# Fitting a helical minibinder to a diguanylate cyclase

A tyrosine stood out on one helix of the target, a diguanylate cyclase from Pseudomonadota, offering both an aromatic ring to lean on and a hydroxyl for hydrogen bonding. A minibinder of 75 residues began with its second and third helices against this surface. All structures and binding effects described here were computed by a structure prediction model, and none was measured at the bench.

Target sequence: MHTDKFADSNNFYSGHIVTDCKRKIYYCNDYIADLSCIAKNAIVNTSISQHISKASNIFLDSYVYPILITEFTVEEIQMTWIDKHGKKIPIVANIKLGPDSMTYWSIYVCINRDKLQNELLNTNEYLEKLSNDLTVLATTDSLTGLLNRRELKRQAEKAIYQASINQSSFALLFIDIDLFKKINDSFGHQMGDKVIITLAQRLKDMLRENDILARIGGEEFVLILTNIDPISSYKLAERLREKVSDSPINGISVTVSIGLAVCEDENLKDFDKLLQRADKALYEAKKSGRNRVFIAN

Starting binder: SRLEETAEQRKKVLRKIRDLVFADLDPEKQFLAVAANTIQVMDQVEDAGDEKQFDELETLFRQLFEAFRAKKHAH

The two are predicted to dock like this:
Amino acid sequence: MHTDKFADSNNFYSGHIVTDCKRKIYYCNDYIADLSCIAKNAIVNTSISQHISKASNIFLDSYVYPILITEFTVEEIQMTWIDKHGKKIPIVANIKLGPDSMTYWSIYVCINRDKLQNELLNTNEYLEKLSNDLTVLATTDSLTGLLNRRELKRQAEKAIYQASINQSSFALLFIDIDLFKKINDSFGHQMGDKVIITLAQRLKDMLRENDILARIGGEEFVLILTNIDPISSYKLAERLREKVSDSPINGISVTVSIGLAVCEDENLKDFDKLLQRADKALYEAKKSGRNRVFIAN
Amino acid sequence: SRLEETAEQRKKVLRKIRDLVFADLDPEKQFLAVAANTIQVMDQVEDAGDEKQFDELETLFRQLFEAFRAKKHAH
């Protein structure tokens, strides 16, 4: 006869669940019913999402299912099960995507220990620190602490959107250190880095709260001035240039050239084109003798 | 001076954190450990009723996961 008596999942001390691709539970064994404190017929036809914590659902959506679709298994996934009383029960799951497009879950209750709780407290502090440091790494230039190119674009696009709503103008300054290669050649790259750091701080000290300053290249800086008219933006650009020209950096005479692009037309909602206009003006400033501001057409 | 020392120390710390988080040994296992601990912290925050902190942790966890997926696909 059949040897199928060994196939009964209720003979194993583990939870078994089968779901479809929409997370609907088609089958669960007695272990799952006992874990949930409700009958199996109250679990079948419900979503798996109702039985796990909100945090576990986020992990399921963001990591587990995407990996399951491509690799067909995930192992030792820690989650939190919710019983009918709202009690949170830590579980470990192994999940397989079968050839029938169903997901097969093997679940065990994770034994809670004081060691695990202590690790959680230390990990929370570590996660906050790690997350903050990753955010800084993703958004800032490591030499100067200014925004990097990627974060500049993101913030600039927000500012352009706000300016279109408020019907206000803004300006972009493309700033480049004149003859920077010569500074490196004459004084070494460590001195060149000190010049960049000092210039970054001087530019930052001259800004209003809502102005956006970034280093986008080796000796290239971009400044966005919000809610500013063309005359005021030019005066500010000249004041920045003069402050750099008039005050040596680490004993070195340094100047900058500046390309200025002003956006008054709400139809010019493209940061890359505005940057391009300022870059062309910067080129003309350098060609015309450096140490000057050129306004883009 | 103080600005130069702070910038160098920040570079050194950032390199060490990058090496620790994205080490070649097994970055997926490191991520899964972080994810499991984050879930337990978020569950505790939910039990305490701190919806603002829960939302901040959720946003951050999603950003970390996006960064990890982007790095995994870059190879």

The tyrosine was the target's Tyr63, with Phe59 and Ile58 about a turn away. Each variant was made from the incumbent, the best design up to that point, and compared with it. All mutations were in the binder.

## Helix 3 and the target's hydrophobic side chains

In Leu20Asn/Leu64His, two leucines became polar. Leu20 on helix 1 had no lasting partner, while Leu64 on helix 3 rested against the target's Leu134. Predicted affinity was about the same, and the starting design stayed. Neither new side chain held a contact. The binder shifted, its Leu60 leaving target Ser131 as its Arg69 and His73 reached target Pro66 and Thr70, so gains may have offset losses.

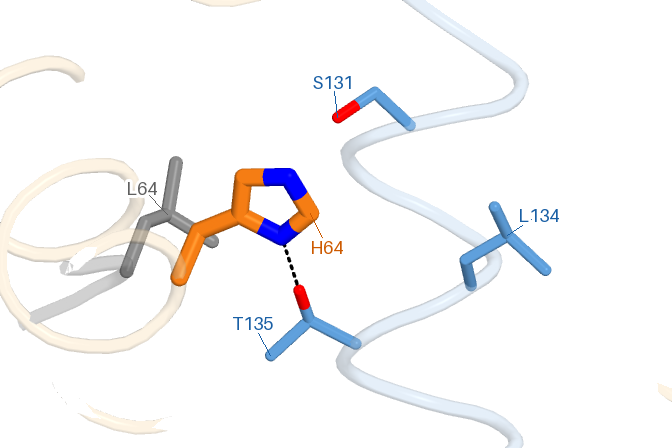
Leu64His near target Ser131, Leu134 and Thr135, with the old side chain gray, the new one orange and target residues blue, as in all close-ups. In every panel, a dashed line is a polar contact in that particular model; a bond that most other predictions lack is treated as absent in the text.

Phe54Ser/Phe61Val removed two rings from helix 3. Phe54 had lain against the target's Lys54 and Ile58, and Phe61 against its Phe59. The result was a predicted loss. The variant could not be placed reliably on the target, leaving its contacts unknown. The smaller side chains probably covered this hydrophobic patch poorly, though the two mutations were not tested separately.

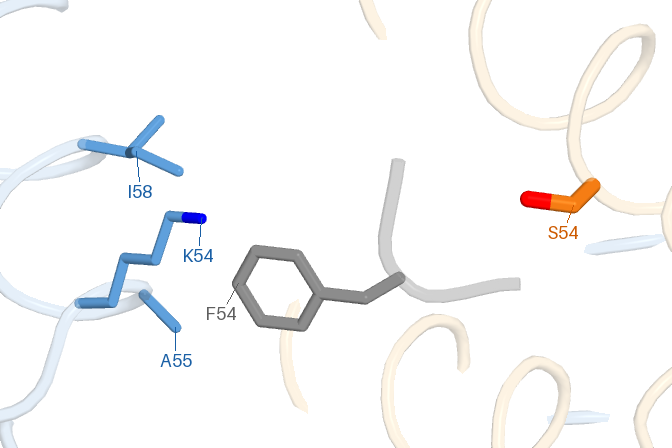
Phe54Ser beside target Lys54, Ala55 and Ile58, with the variant laid onto the earlier design's pose.

## Helices 2 and 3 across the site

Ala7Val/Gln40Lys changed residues on helices 1 and 2 that had no consistent contact with the target. The prediction hardly moved, and neither mutation was kept. Lys40 formed a salt bridge with the target's Asp114 and touched Asn118, while the pose shifted and binder Leu60 left target Ser131. An exposed salt bridge may do little more than repay the cost of stripping water from its charges.

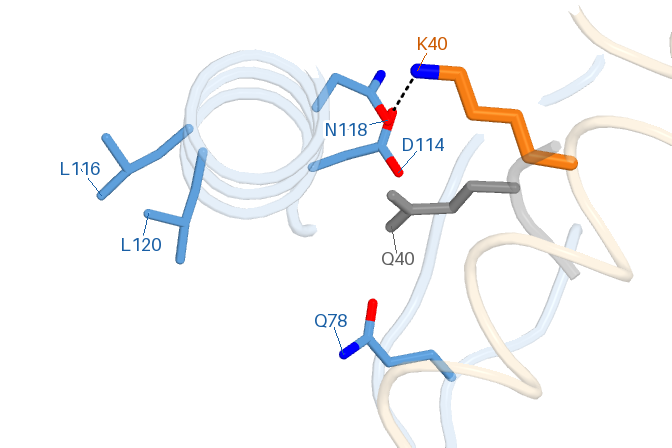
Gln40Lys among target Gln78, Asp114, Leu116, Asn118 and Leu120.

Glu4Gln/Phe65Asn came next. Glu4 had no regular partner, and Phe65 sat against the target's Ser62 and Tyr63. The pair brought a large predicted gain and became the incumbent. Asn65 touched target Phe59, Ser62 and Tyr63 and hydrogen-bonded to Ser62, which lost its bond to binder Arg62. Further along helix 3, Arg69 met target Pro66 and Ile67, and His73 met Thr70, although some packing on target Lys88 and Ser131 lapsed. A compact amide may have let the helix settle better than a ring did, but Glu4Gln could also have contributed.

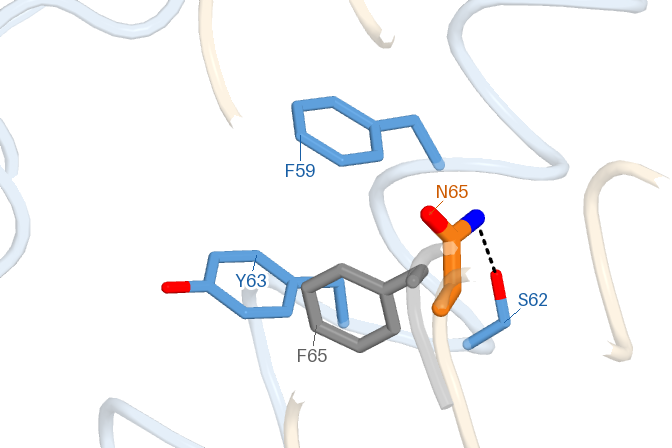
Phe65Asn with target Phe59, Ser62 and Tyr63.

## The loop after helix 1

Asp26Leu replaced a loop aspartate that made no sustained contact. Predicted affinity was higher, and the mutation was carried forward. Leu26 only grazed the target's Leu127, but the binder moved, bringing its Asn37 onto target Leu120 and taking its Gln40 off Leu121. Removing a charge near this leucine-rich helix may have mattered more than the faint new contact.

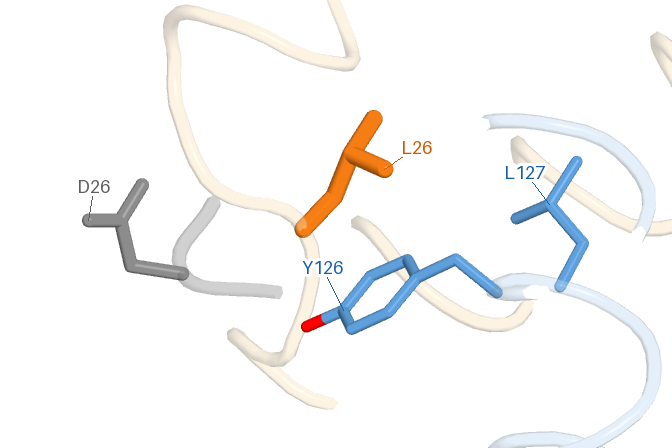
Asp26Leu near target Tyr126 and Leu127, with the old binder laid onto the new pose.

## Around the target's Ala55 and Tyr63

Met42Tyr/Phe61Tyr introduced tyrosines where Met42 had touched the target's Ala55 and Phe61 had covered Ile58 and Phe59. A large predicted loss followed, and the incumbent stayed. Tyr42 lay against target Lys54 and Ala55, while Tyr61 touched Ala55 and Ile58 but no longer Phe59. Binder Phe54 and Asn65 lost their respective contacts with target Ile58 and Tyr63. New contacts elsewhere, including a salt bridge from binder Glu58 to target Lys54, did not compensate. The added bulk and hydroxyls plausibly disturbed a closely fitted nonpolar patch.

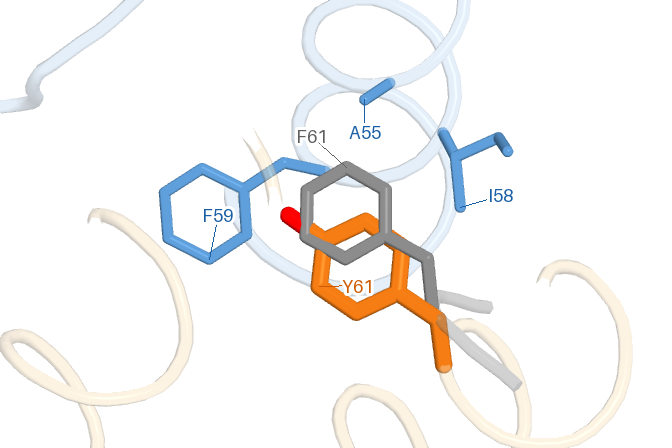
Phe61Tyr against target Ala55, Ile58 and Phe59.

Glu28Arg/Gln40Leu altered helix 2, where Glu28 had hydrogen-bonded to the target's Tyr63 and Gln40 had brushed Gln117. The variant was level with the incumbent in the predictions and was set aside. Arg28 only skimmed target Tyr63 and Glu71, and Leu40 settled on Leu116. Binder Gln30, Asn37 and Asp47 gained contacts with target Tyr126, Thr123 and Lys88, respectively, perhaps balancing the lost hydrogen bond.

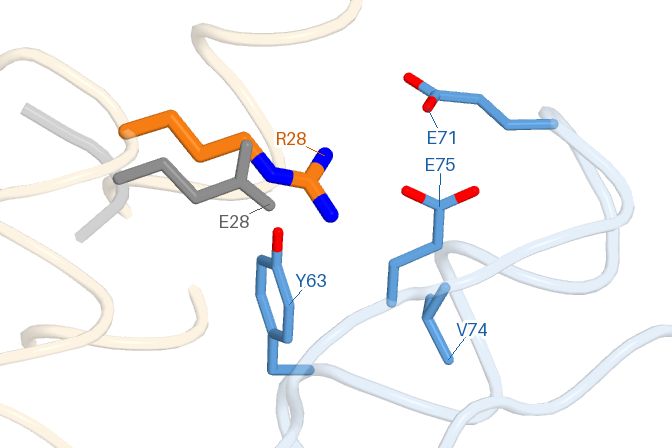
Glu28Arg with target Tyr63, Glu71, Val74 and Glu75.

In Arg10Asn/Met42Lys, the outgoing arginine had just reached the target's Leu120, and the methionine had rested on Ala55. This combination was expected to hurt binding and was dropped. Asn10 lightly touched target Leu127, and Lys42 still met Ala55. Binder Glu46 gained a salt bridge to target Lys54, but binder Phe54 came off Ile58. That contact had also vanished in the Tyr42 variant, suggesting that methionine supported the neighbouring packing, although position 42 was never changed alone.

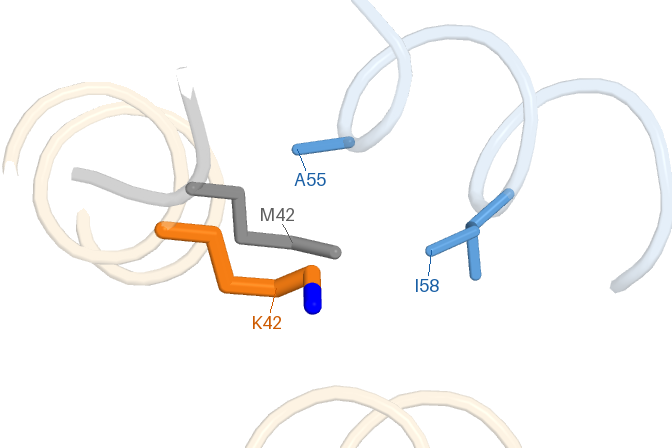
Met42Lys next to target Ala55 and Ile58.

## Helix 1 against the target's Leu127

Ile17Ala trimmed a side chain that had pressed against the target's Leu127. It gave a predicted gain and became the incumbent. Ala17 kept only a marginal contact with Leu127, and binder Arg69 lost its packing against target Tyr63. The contacts did not explain the gain, though relief of crowding was one possibility.

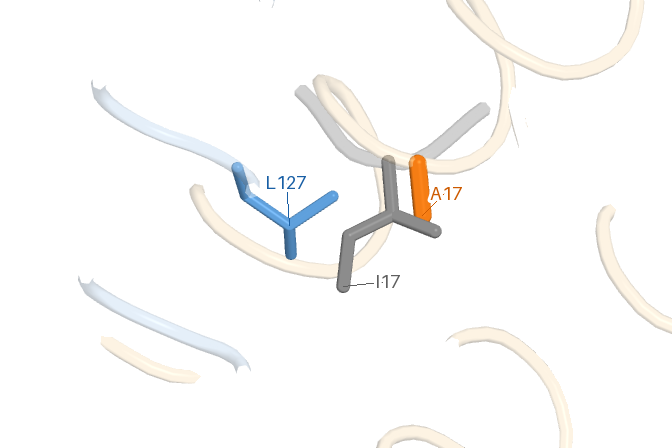
Ile17Ala opposite target Leu127.

## The polar edges of the site

Asp43Gln/Phe68Ile changed both helix 2 and helix 3. Asp43 had hydrogen-bonded to the target's Ser53 and Thr80 and shared a backbone hydrogen bond with Lys88, while Phe68 leaned on Tyr63. Predicted affinity was lower, so the pair was discarded. Ile68 still touched target Tyr63, but Gln43 retained only packing against Lys88, and binder Glu46 lost its salt bridge to that lysine. The longer, neutral glutamine probably fitted this polar network poorly, though losing the ring at 68 may also have had a cost.

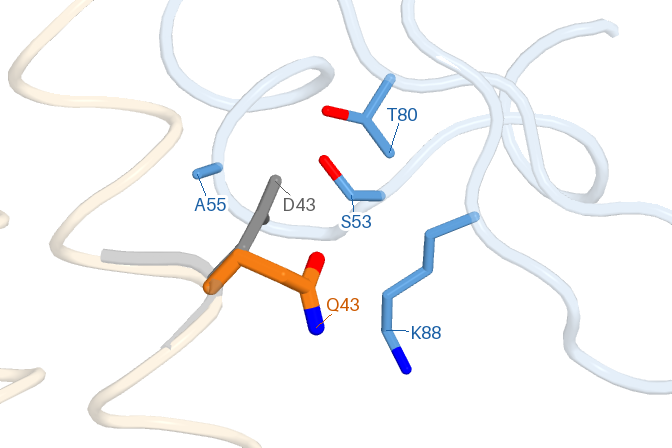
Asp43Gln among target Ser53, Ala55, Thr80 and Lys88.

Lys72Arg kept the positive charge of a residue that formed a salt bridge with the target's Glu71. No clear change in binding was predicted, and lysine stayed. Arg72 preserved the bridge, hydrogen-bonded to target Tyr63 and touched Ile67, while binder Leu20 slipped off target Leu134. Either cation appeared adequate here.

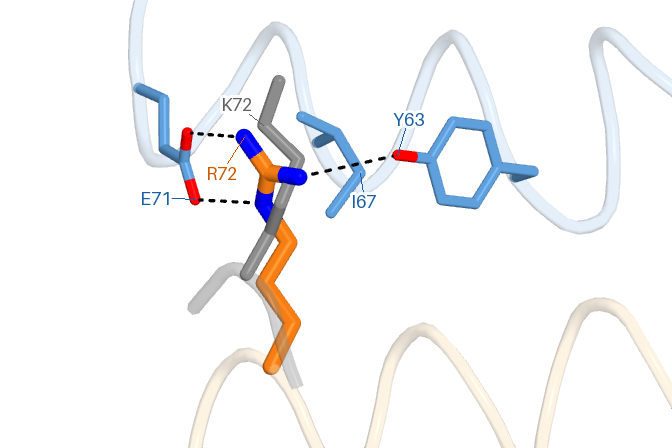
Lys72Arg with target Tyr63, Ile67 and Glu71.

## The middle of helices 2 and 3

Asn37Phe put a ring in place of an amide that had lain against the target's Leu120. The mutation was expected neither to help nor to hurt and was not retained. Phe37 made only a glancing contact with target Glu119, so the added hydrophobic surface apparently found no pocket to fill.

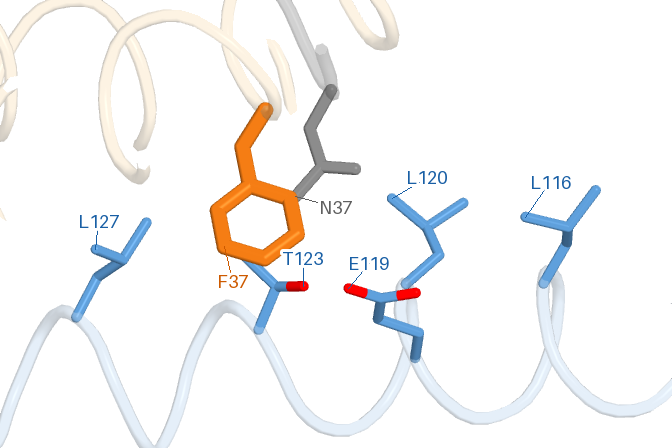
Asn37Phe near target Leu116, Glu119, Leu120, Thr123 and Leu127.

Arg10Glu/Asn65Arg revisited two positions. Arg10 had been in faint contact with the target's Leu120 and Asn124, and Asn65 had nestled among Phe59, Ser62 and Tyr63. Predicted affinity fell sharply, leaving the incumbent in place. Glu10 had no stable partner. Arg65 kept the hydrogen bond to target Ser62 and the contact with Phe59 but lost Tyr63, and binder Phe61 and Arg62 both left target Ile58. Like phenylalanine, arginine may have been too large here, although the charge reversal at position 10 could have shared the blame.

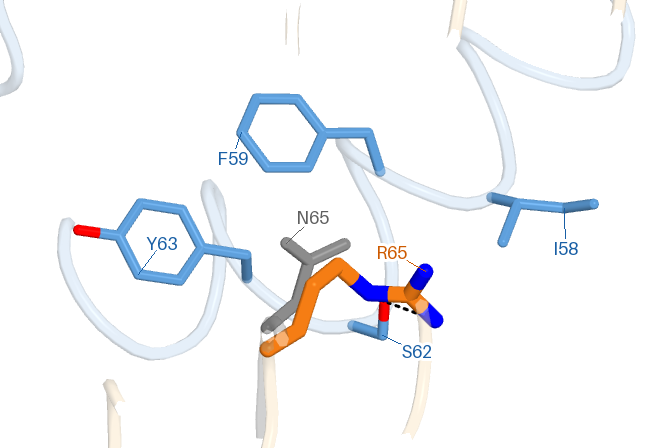
Asn65Arg beside target Ile58, Phe59, Ser62 and Tyr63.

## The loop beside the target's Leu134

Leu25Trp enlarged a loop residue that had touched the target's Leu134. Modelled affinity was essentially unchanged, and leucine was kept. Trp25 spread over target Asp133, Leu134 and Leu137, and binder Lys16 reached Ser131. This peripheral surface may have been too exposed to reward a larger side chain.

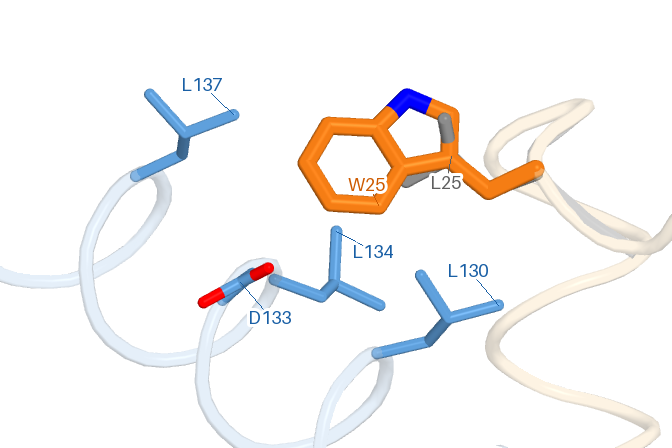
Leu25Trp with target Leu130, Asp133, Leu134 and Leu137.

## The whole interface

The best design carried Glu4Gln/Ile17Ala/Asp26Leu/Phe65Asn. It showed a large predicted gain over the start, and its interface was modelled with confidence.

Final binder: SRLQETAEQRKKVLRKARDLVFADLLPEKQFLAVAANTIQVMDQVEDAGDEKQFDELETLFRQLNEAFRAKKHAH

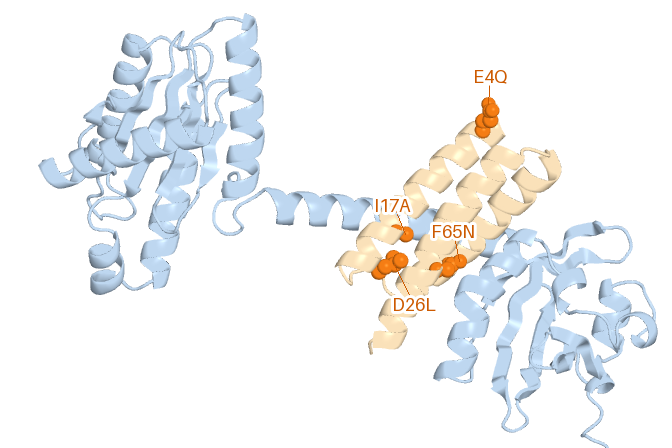
The final complex, with the target pale blue, the binder pale orange and side chains that differ from the start as orange spheres.

The predictions favored nonpolar cover over the target's Ala55, Ile58 and Phe59, supplied by binder residues including Phe31, Ile39, Met42, Phe54 and Phe61. Beside that patch, they favored designs with a compact asparagine at 65, bonded to target Ser62, and with Phe68 against Tyr63. At the edges, the preferred designs kept a short acid at 43 for target Ser53, Thr80 and Lys88, and a cation at 72 for Glu71. Much of this evidence came from paired mutations, so individual contributions remained uncertain. Single mutations supported a small alanine at 17 and leucine over aspartate at 26, both near target Leu127.

The predictions disfavored variants that shrank the rings at 54 and 61, put tyrosines at 42 and 61, carried lysine at 42 or a bulky residue at 65, or replaced Asp43 and Phe68 together. Extra contacts at 25, 40 and 72 brought no clear predicted benefit, which suggested that this target rewards side chains that fit more than side chains that reach further.